The target is the acetyltransferase EpsM from Bacillaceae.

Target sequence: MKKIVIIGAGGHSKVVQDIVEAMGEYRLMAILDDQYEVLKRKGNIYFGPILSYRSLFIHFEYKVIIAIGRNDLRLKIVNELNLDVMDYETVIHPTAIVGKNVSIGKGTVIMPNVVLNAGAKVGNHVIVNTSSVIEHDTHLDDFIHIAPSATLTGAVKVGTGSLIGAGSTVIPSITIGEWCTVGAGSTVIKDISDASTAVGSPARII

Starting minibinder sequence: MSRRFRLLADQMYRGFDRGDHDAMLDAARRLADILDGPAADDDDRREKQAIYRRLGEALRRLAPALSPANQRRVERIIAGR

Co-folded model of the target and the binder:
Amino acid sequence: MKKIVIIGAGGHSKVVQDIVEAMGEYRLMAILDDQYEVLKRKGNIYFGPILSYRSLFIHFEYKVIIAIGRNDLRLKIVNELNLDVMDYETVIHPTAIVGKNVSIGKGTVIMPNVVLNAGAKVGNHVIVNTSSVIEHDTHLDDFIHIAPSATLTGAVKVGTGSLIGAGSTVIPSITIGEWCTVGAGSTVIKDISDASTAVGSPARII
Amino acid sequence: MSRRFRLLADQMYRGFDRGDHDAMLDAARRLADILDGPAADDDDRREKQAIYRRLGEALRRLAPALSPANQRRVERIIAGR
């Protein structure tokens, strides 16, 4: 079994832990979060501050997933850890449907009941949250969060760091830039430039 | 992994982070001494050897930030001297 270390101990981390367990392919070695002051063992699992990953590396070979919901915080942690991209692990819930010719990067989590259709590309450190749909040929860059029940239809492009709000819909061939926020329940019918927030049905920049 | 081993690994990294390279390398030497100690069986020996290699790898990653004298101390620890 592969050994895995999870960074983050909040609500999102509880869901990622459930996915790791459901896959049945991993041994959970540690949960690291700065709420813990020192590295300690409780049962079969270590708990400690995030930088404890360095001490654990001496003892075990393992893969890492960052289970922190905010995109900017995940990016900050990746930069602080200075790990090789190959040290990160992607976890995929067994109920997710992954179509042909789909590529998925490292450190990404694919939640329950997600559909990734043919030709979709998903980058590194992405959250594709519960029951969302990534249609054919849609491309997600890095550090994106596709919130629950969002639907990105065909050939959509989403730039690094963007948040696509829960229950939102993006029509085909739309480009959403970097570090954008699409409000929950929005209907996106036009391209969204970098660093924009768009809300509503139809979505408008605010 | 023993409690003493974890504490020493922590001390090594804290020493490095603070620029206290004597504390860093003292902790690293003590870690190496634990790993050079007697093995209970062949599985334990193989595990200790694997951990020793990872300690060496960690030290090599830190070494560029050290003085030439302290880089030589790192090489002695890695070589088991």
């Amino acid at each position: 079994m592969k050994k895995i270390v999870i960074i983050g101990a909040g609500g999102h981390s509880k869901v990622v832990q459930d996915i790791v367990e459901a896959m049945g392919e991993y041994r959970l070695m540690a949960i690291l979060d700065d709420q813990y002051e020192v590295l300690k063992r409780k049962g079969n699992i270590y708990f400690g501050p995030i930088l404890s990953y360095r001490s654990l590396f001496i003892h075990f070979e393992y893969k890492v997933i960052i289970a922190i919901g905010r995109n900017d915080l995940r990016l900050k942690i990746v930069n602080e850890l200075n790990l090789d991209v190959m040290d990160y692990e992607t976890v995929i819930h067994p109920t997710a449907i992954v179509g042909k010719n789909v590529s998925i990067g490292k450190g990404t989590v694919i939640m329950p009941n997600v559909v990734l259709n043919a030709g979709a590309k998903v980058g590194n450190h992405v959250i594709v949250n519960t029951s969302s749909v990534i249609e054919h040929d849609t491309h997600l860059d890095d550090f994106i969060h596709i919130a629950p029940s969002a639907t990105l239809t065909g050939a959509v492009k989403v730039g690094t760091g963007s948040l696509i709000g829960a229950g939102s819909t993006v029509i085909p061939s739309i480009t959403i830039g970097e570090w954008c926020t699409v409000g929950a329940g929005s209907t996106v019918i036009k391209d969204i430039s970098d660093a924009s927030t768009a809300v509503g049905s139809p979505a408008r920049i605010i | 992994m023993s409690r003493r081993f974890r504490l020493l690994a922590d001390q090594m990294y804290r020493g490095f982070d603070r620029g206290d390279h004597d504390a860093m390398l003292d902790a690293a030497r003590r870690l190496a001494d634990i790993l050079d100690g007697p093995a209970a069986d062949d599985d334990d020996r193989r595990e200790k050897q694997a951990i020793y290699r990872r300690l060496g790898e960690a030290l090599r990653r830190l070494a560029p930030a050290l003085s030439p004298a302290n880089q030589r101390r790192v090489e002695r620890i890695i070589a088991g001297r």

All structures and binding effects described here are computed, and none is measured.

## Candidate 1: R54I

In the starting design, the first reference, binder Arg54 on helix 3 hydrogen-bonds to the backbone of target Phe57, Ile58 and His59 and lies against Phe57, Ile58, Phe60 and Glu61. R54I reads as a large loss for predicted binding. The candidate cannot be placed reliably on the target, probably because isoleucine's side chain cannot donate those hydrogen bonds.

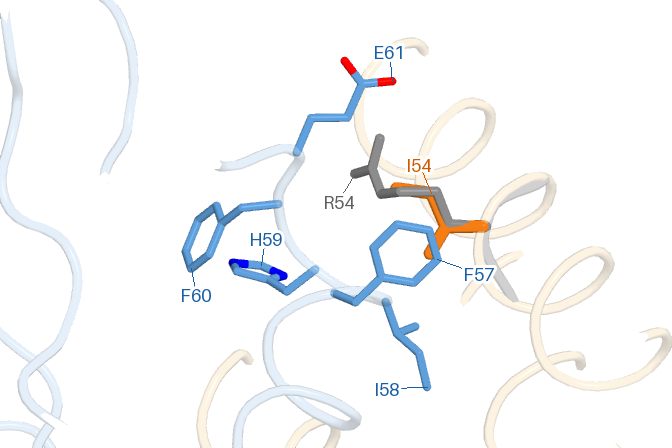
R54I laid onto the reference pose, with the old side chain gray, the new one orange and target Phe57 to Glu61 blue. These views use one predicted model apiece and draw its polar contacts as dashes; some don't hold up in repeat predictions, and the text doesn't count them.

## Candidate 2: R6L

Binder Arg6, on helix 1, rests against target Leu39 and Tyr46. For R6L, binding is expected to rise sharply, and this candidate becomes the reference. Leu6 meets target Tyr46, Leu56 and His59, a largely nonpolar patch that plausibly prefers an uncharged partner. Elsewhere, binder Asp10 gains a backbone hydrogen bond with target Ser55, binder Arg54 a salt bridge with Glu61, and binder Ala58 a contact with Ile58, while binder Met1 leaves His59.

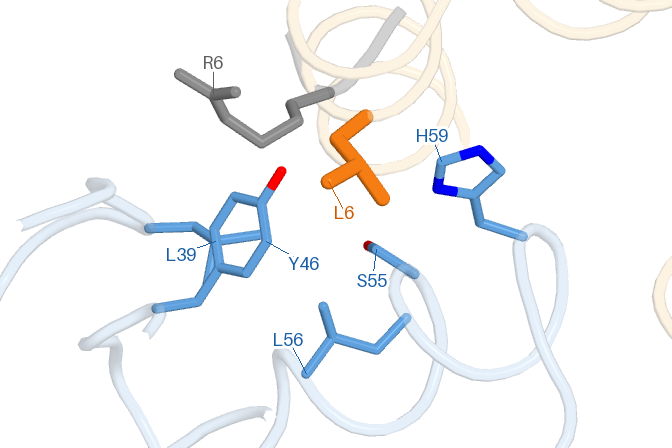
R6L with target Leu39, Tyr46, Ser55, Leu56 and His59.

## Candidate 3: R61K

Binder Arg61, on helix 3, has no lasting target contact in the reference. R61K is expected to leave the complex about as stable, and is not kept. Lys61 also stays free and preserves the charge, which may explain the tolerance. Binder Arg54 regains contact with target Ile58 to no evident benefit.

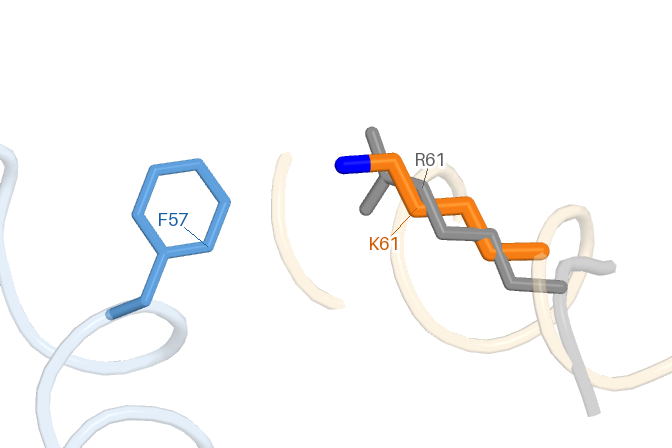
R61K with target Phe57.

## Candidate 4: A9Q

Binder Ala9, on helix 1, sits against target Ser55. If A9Q were made, binding would be predicted to suffer, so the reference stands. Gln9 hydrogen-bonds to target His59 and the Ser55 backbone and touches Ile58, but binder Leu6 loses Tyr46, Leu56 and His59. The longer side chain seems to gain its contacts at the expense of more valuable packing.

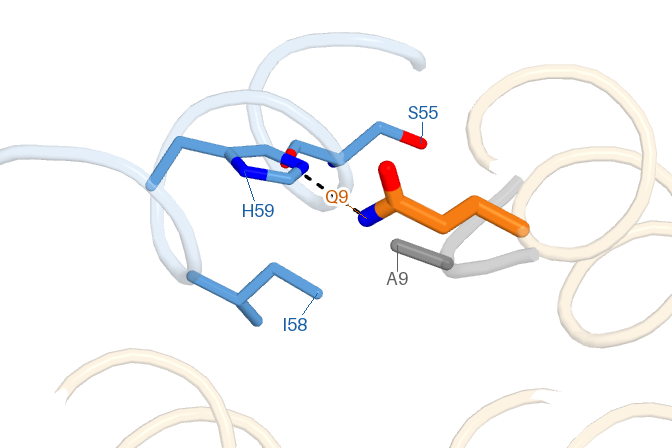
A9Q with target Ser55, Ile58 and His59.

## Candidate 5: D10E

Binder Asp10, on helix 1, makes only a backbone hydrogen bond with target Ser55. If D10E is made, binding is predicted to be far better, and the edit joins R6L in the reference. Glu10 keeps that bond, adds hydrogen bonds to target Ser52 and Ser55, and fits against both serines and Leu39. Since the charge is unchanged, the extra methylene probably supplies the necessary reach.

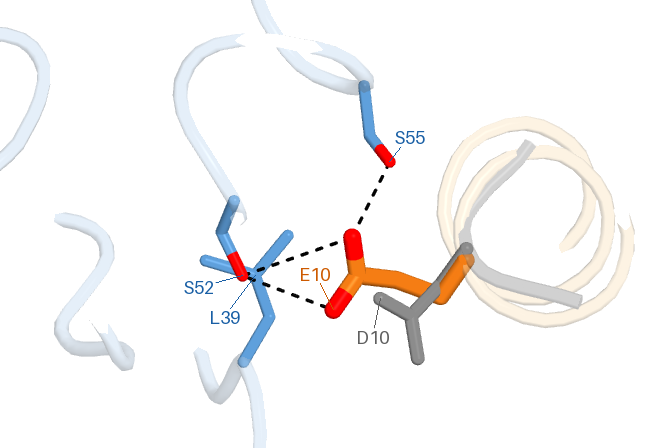
D10E with target Leu39, Ser52 and Ser55.

## Candidate 6: A9L

The binder is altered by A9L, at the alanine facing target Ser55. Its modelled grip is thereby loosened, and Ala9 stays. Leu9 additionally reaches target Ile58, but binder Phe5 loses Ile58, binder Ile51 loses His59, and binder Glu10 loses its backbone bond with Ser55. As with glutamine, added bulk appears to unsettle neighboring contacts.

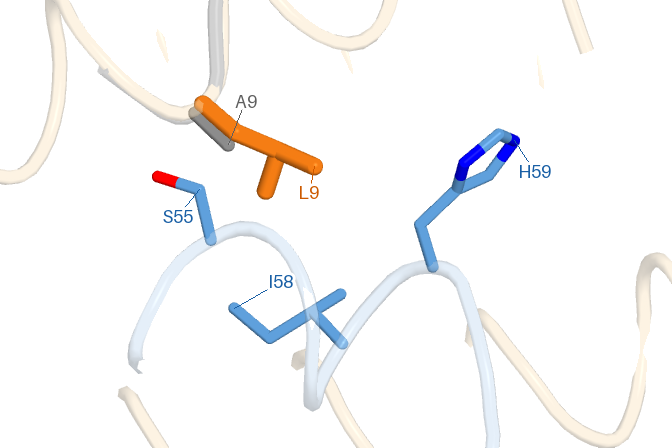
A9L with target Ser55, Ile58 and His59.

## Candidate 7: P38D

Binder Pro38 lies in a loop with no persistent target contact. P38D amounts to a non-event for predicted binding and is set aside. Asp38 likewise finds no partner, presumably being too distant for its charge to matter.

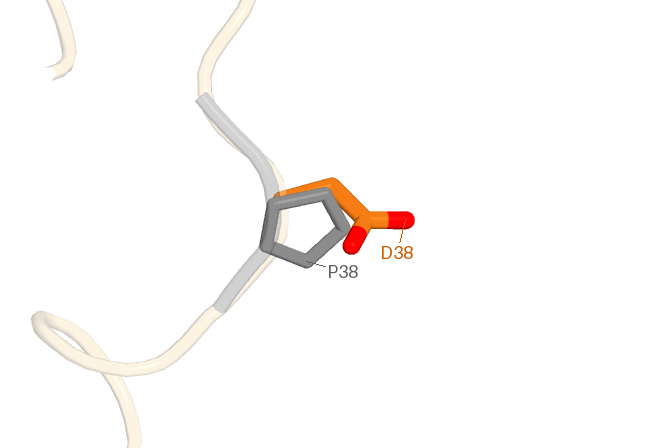
P38D, with no target residue near enough to be drawn.

## Candidate 8: F5T

Binder Phe5, on helix 1, leans on target Ile58 and His59. For F5T, binding is expected to hold, and the reference is unchanged. Thr5 gives up Ile58 but stays against His59 and hydrogen-bonds to it, which may offset the lost nonpolar contact.

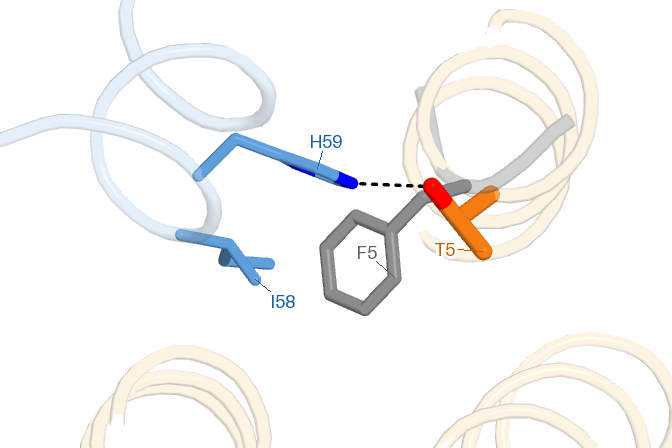
F5T with target Ile58 and His59.

## Candidate 9: M12A

Binder Met12, on helix 1, only grazes target Ile58. M12A is expected to weaken the complex greatly, so methionine is retained. No dependable bound arrangement emerges, which so slight a contact does not explain. Met12 may instead support the packing of the binder's own helices.

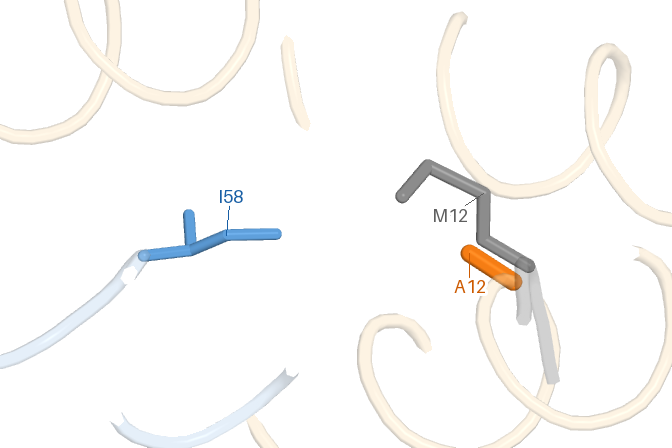
M12A laid onto the reference pose, with target Ile58.

## Candidate 10: F5H

F5H exchanges the binder's phenyl ring, which touches target Ile58 and His59, for a more polar one. If it were made, predicted binding would be compromised, and Phe5 remains. His5 stays against His59, with a backbone hydrogen bond, but loses Ile58. Threonine loses Ile58 without penalty, so that loss alone is no explanation; histidine's shape or bonding geometry may compensate less well.

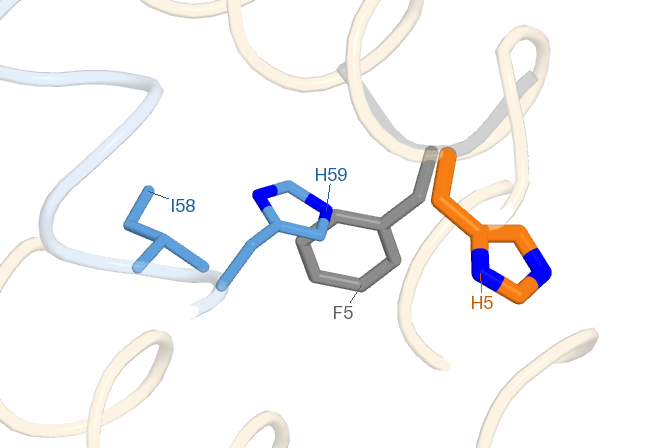
F5H with target Ile58 and His59.

## Candidate 11: R54E

Binder Arg54 now pairs with target Glu61, touches Ile58 and bonds to the backbone from Phe57 to His59. If R54E is made, binding is expected to be far poorer, and the reference stands. The candidate has no well-defined position on the target. Glutamate cannot donate hydrogen bonds to backbone carbonyls and probably repels Glu61.

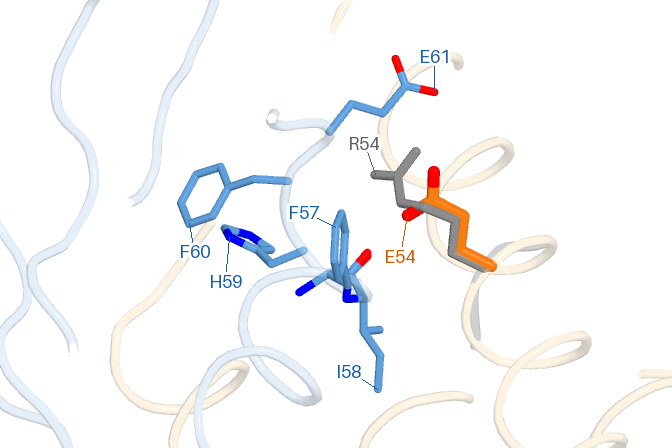
R54E laid onto the reference pose, with target Phe57 to Glu61.

## Candidate 12: R3M

R3M alters the binder at a helix 1 arginine that has no stable target contact. The computed grip is thereby tightened, and the edit enters the reference. Met3 lies against target Lys40, Arg41 and Tyr46, all in strands, while binder Arg54 regains target Phe60. A neutral, flexible side chain plausibly settles beside these basic residues where arginine would be repelled.

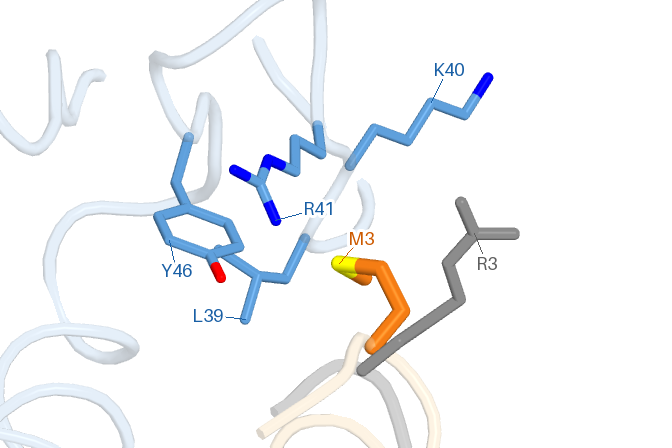
R3M with target Leu39, Lys40, Arg41 and Tyr46.

## Candidate 13: M1P

Met1, at the binder's N-terminus, does not consistently touch the target in the reference. M1P appears neutral for predicted binding and is not carried forward. Pro1 meets target His59, but this terminal contact seems to add little.

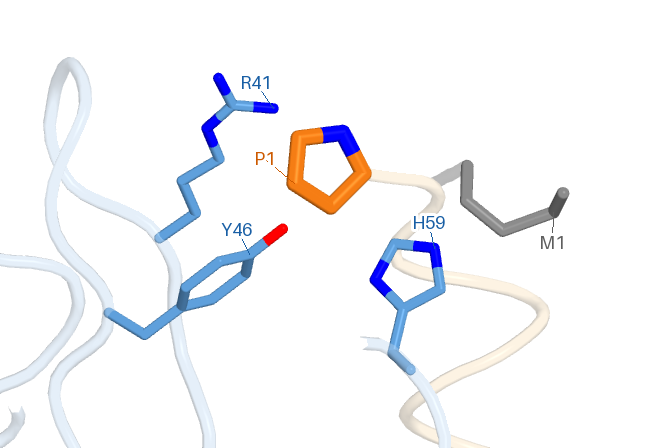
M1P with target Arg41, Tyr46 and His59.

## Candidate 14: R54Y

Binder Arg54 lies against target Ile58, Phe60 and Glu61 while making its backbone hydrogen bonds and salt bridge. For R54Y, binding is expected to fall steeply, so arginine stays. Tyr54 touches the same three residues but makes none of the polar interactions, suggesting that these, more than bulk, give arginine its value.

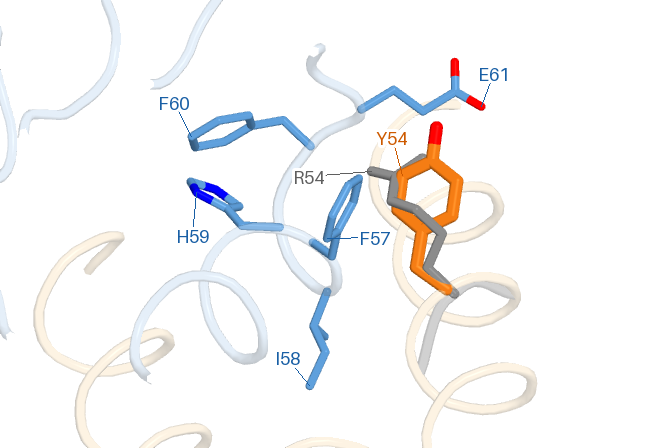
R54Y with target Phe57 to Glu61.

## Candidate 15: E10S

Binder Glu10 contacts target Leu39 and hydrogen-bonds to Ser52 and Ser55. E10S is expected to weaken the complex severely and is not adopted. Ser10 still bonds to Ser55 but loses Leu39 and Ser52, and binder Tyr13 parts from target Ser55. Like aspartate, serine is probably too short to span this site.

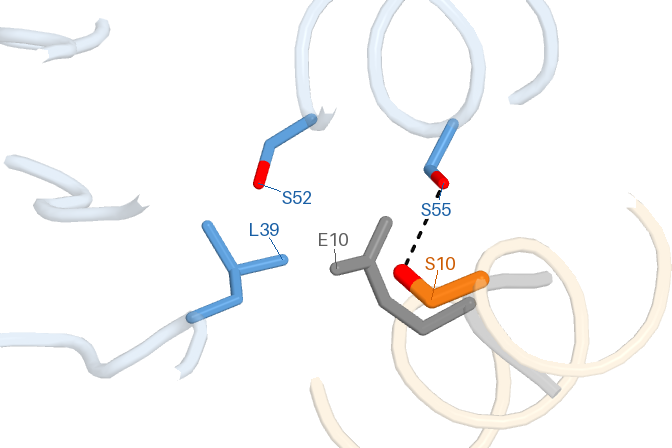
E10S with target Leu39, Ser52 and Ser55.

## What the predictions favor

The best design carries R3M, R6L and D10E. It is predicted to bind far better than the starting design, through a confidently modelled interface.

Final sequence: MSMRFLLLAEQMYRGFDRGDHDAMLDAARRLADILDGPAADDDDRREKQAIYRRLGEALRRLAPALSPANQRRVERIIAGR

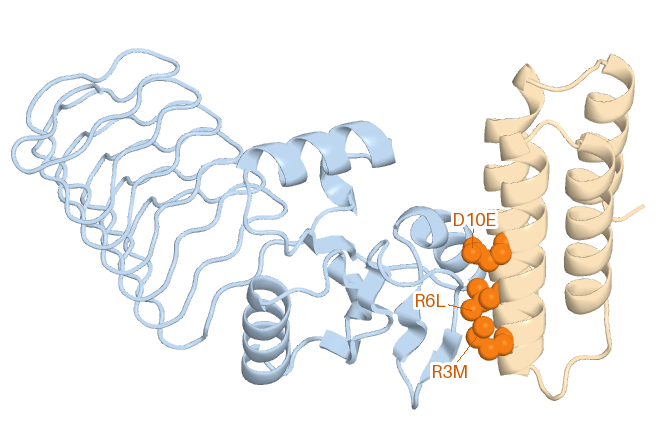
The final complex, with the target pale blue, the binder pale orange and the side chains changed by R3M, R6L and D10E as orange spheres.

The predictions favor a binder whose helices 1 and 3 engage the target helix spanning Ser52 to His59. At binder position 54 they favor arginine, which bonds to the backbone at that helix's end and pairs with target Glu61. Position 10 does best with glutamate, long enough to reach both target serines, and position 6 with a nonpolar leucine against target Tyr46 and Leu56. Methionine at position 3 brings a smaller gain beside target Lys40 and Arg41.

Binder Tyr13, Ile51, Leu55 and Ala58 surround target Ile58, and binder Asp17 pairs with the target's own Arg54, although no candidate tests these positions. Binder position 5 accepts phenylalanine or threonine, and positions 1, 38 and 61 tolerate the one edit tried at each.

Within the binder, the predictions disfavor enlarging Ala9, trimming Met12 to alanine, shortening Glu10, placing histidine at position 5 or arginine at positions 3 and 6, and replacing Arg54 with a nonpolar, acidic or aromatic residue.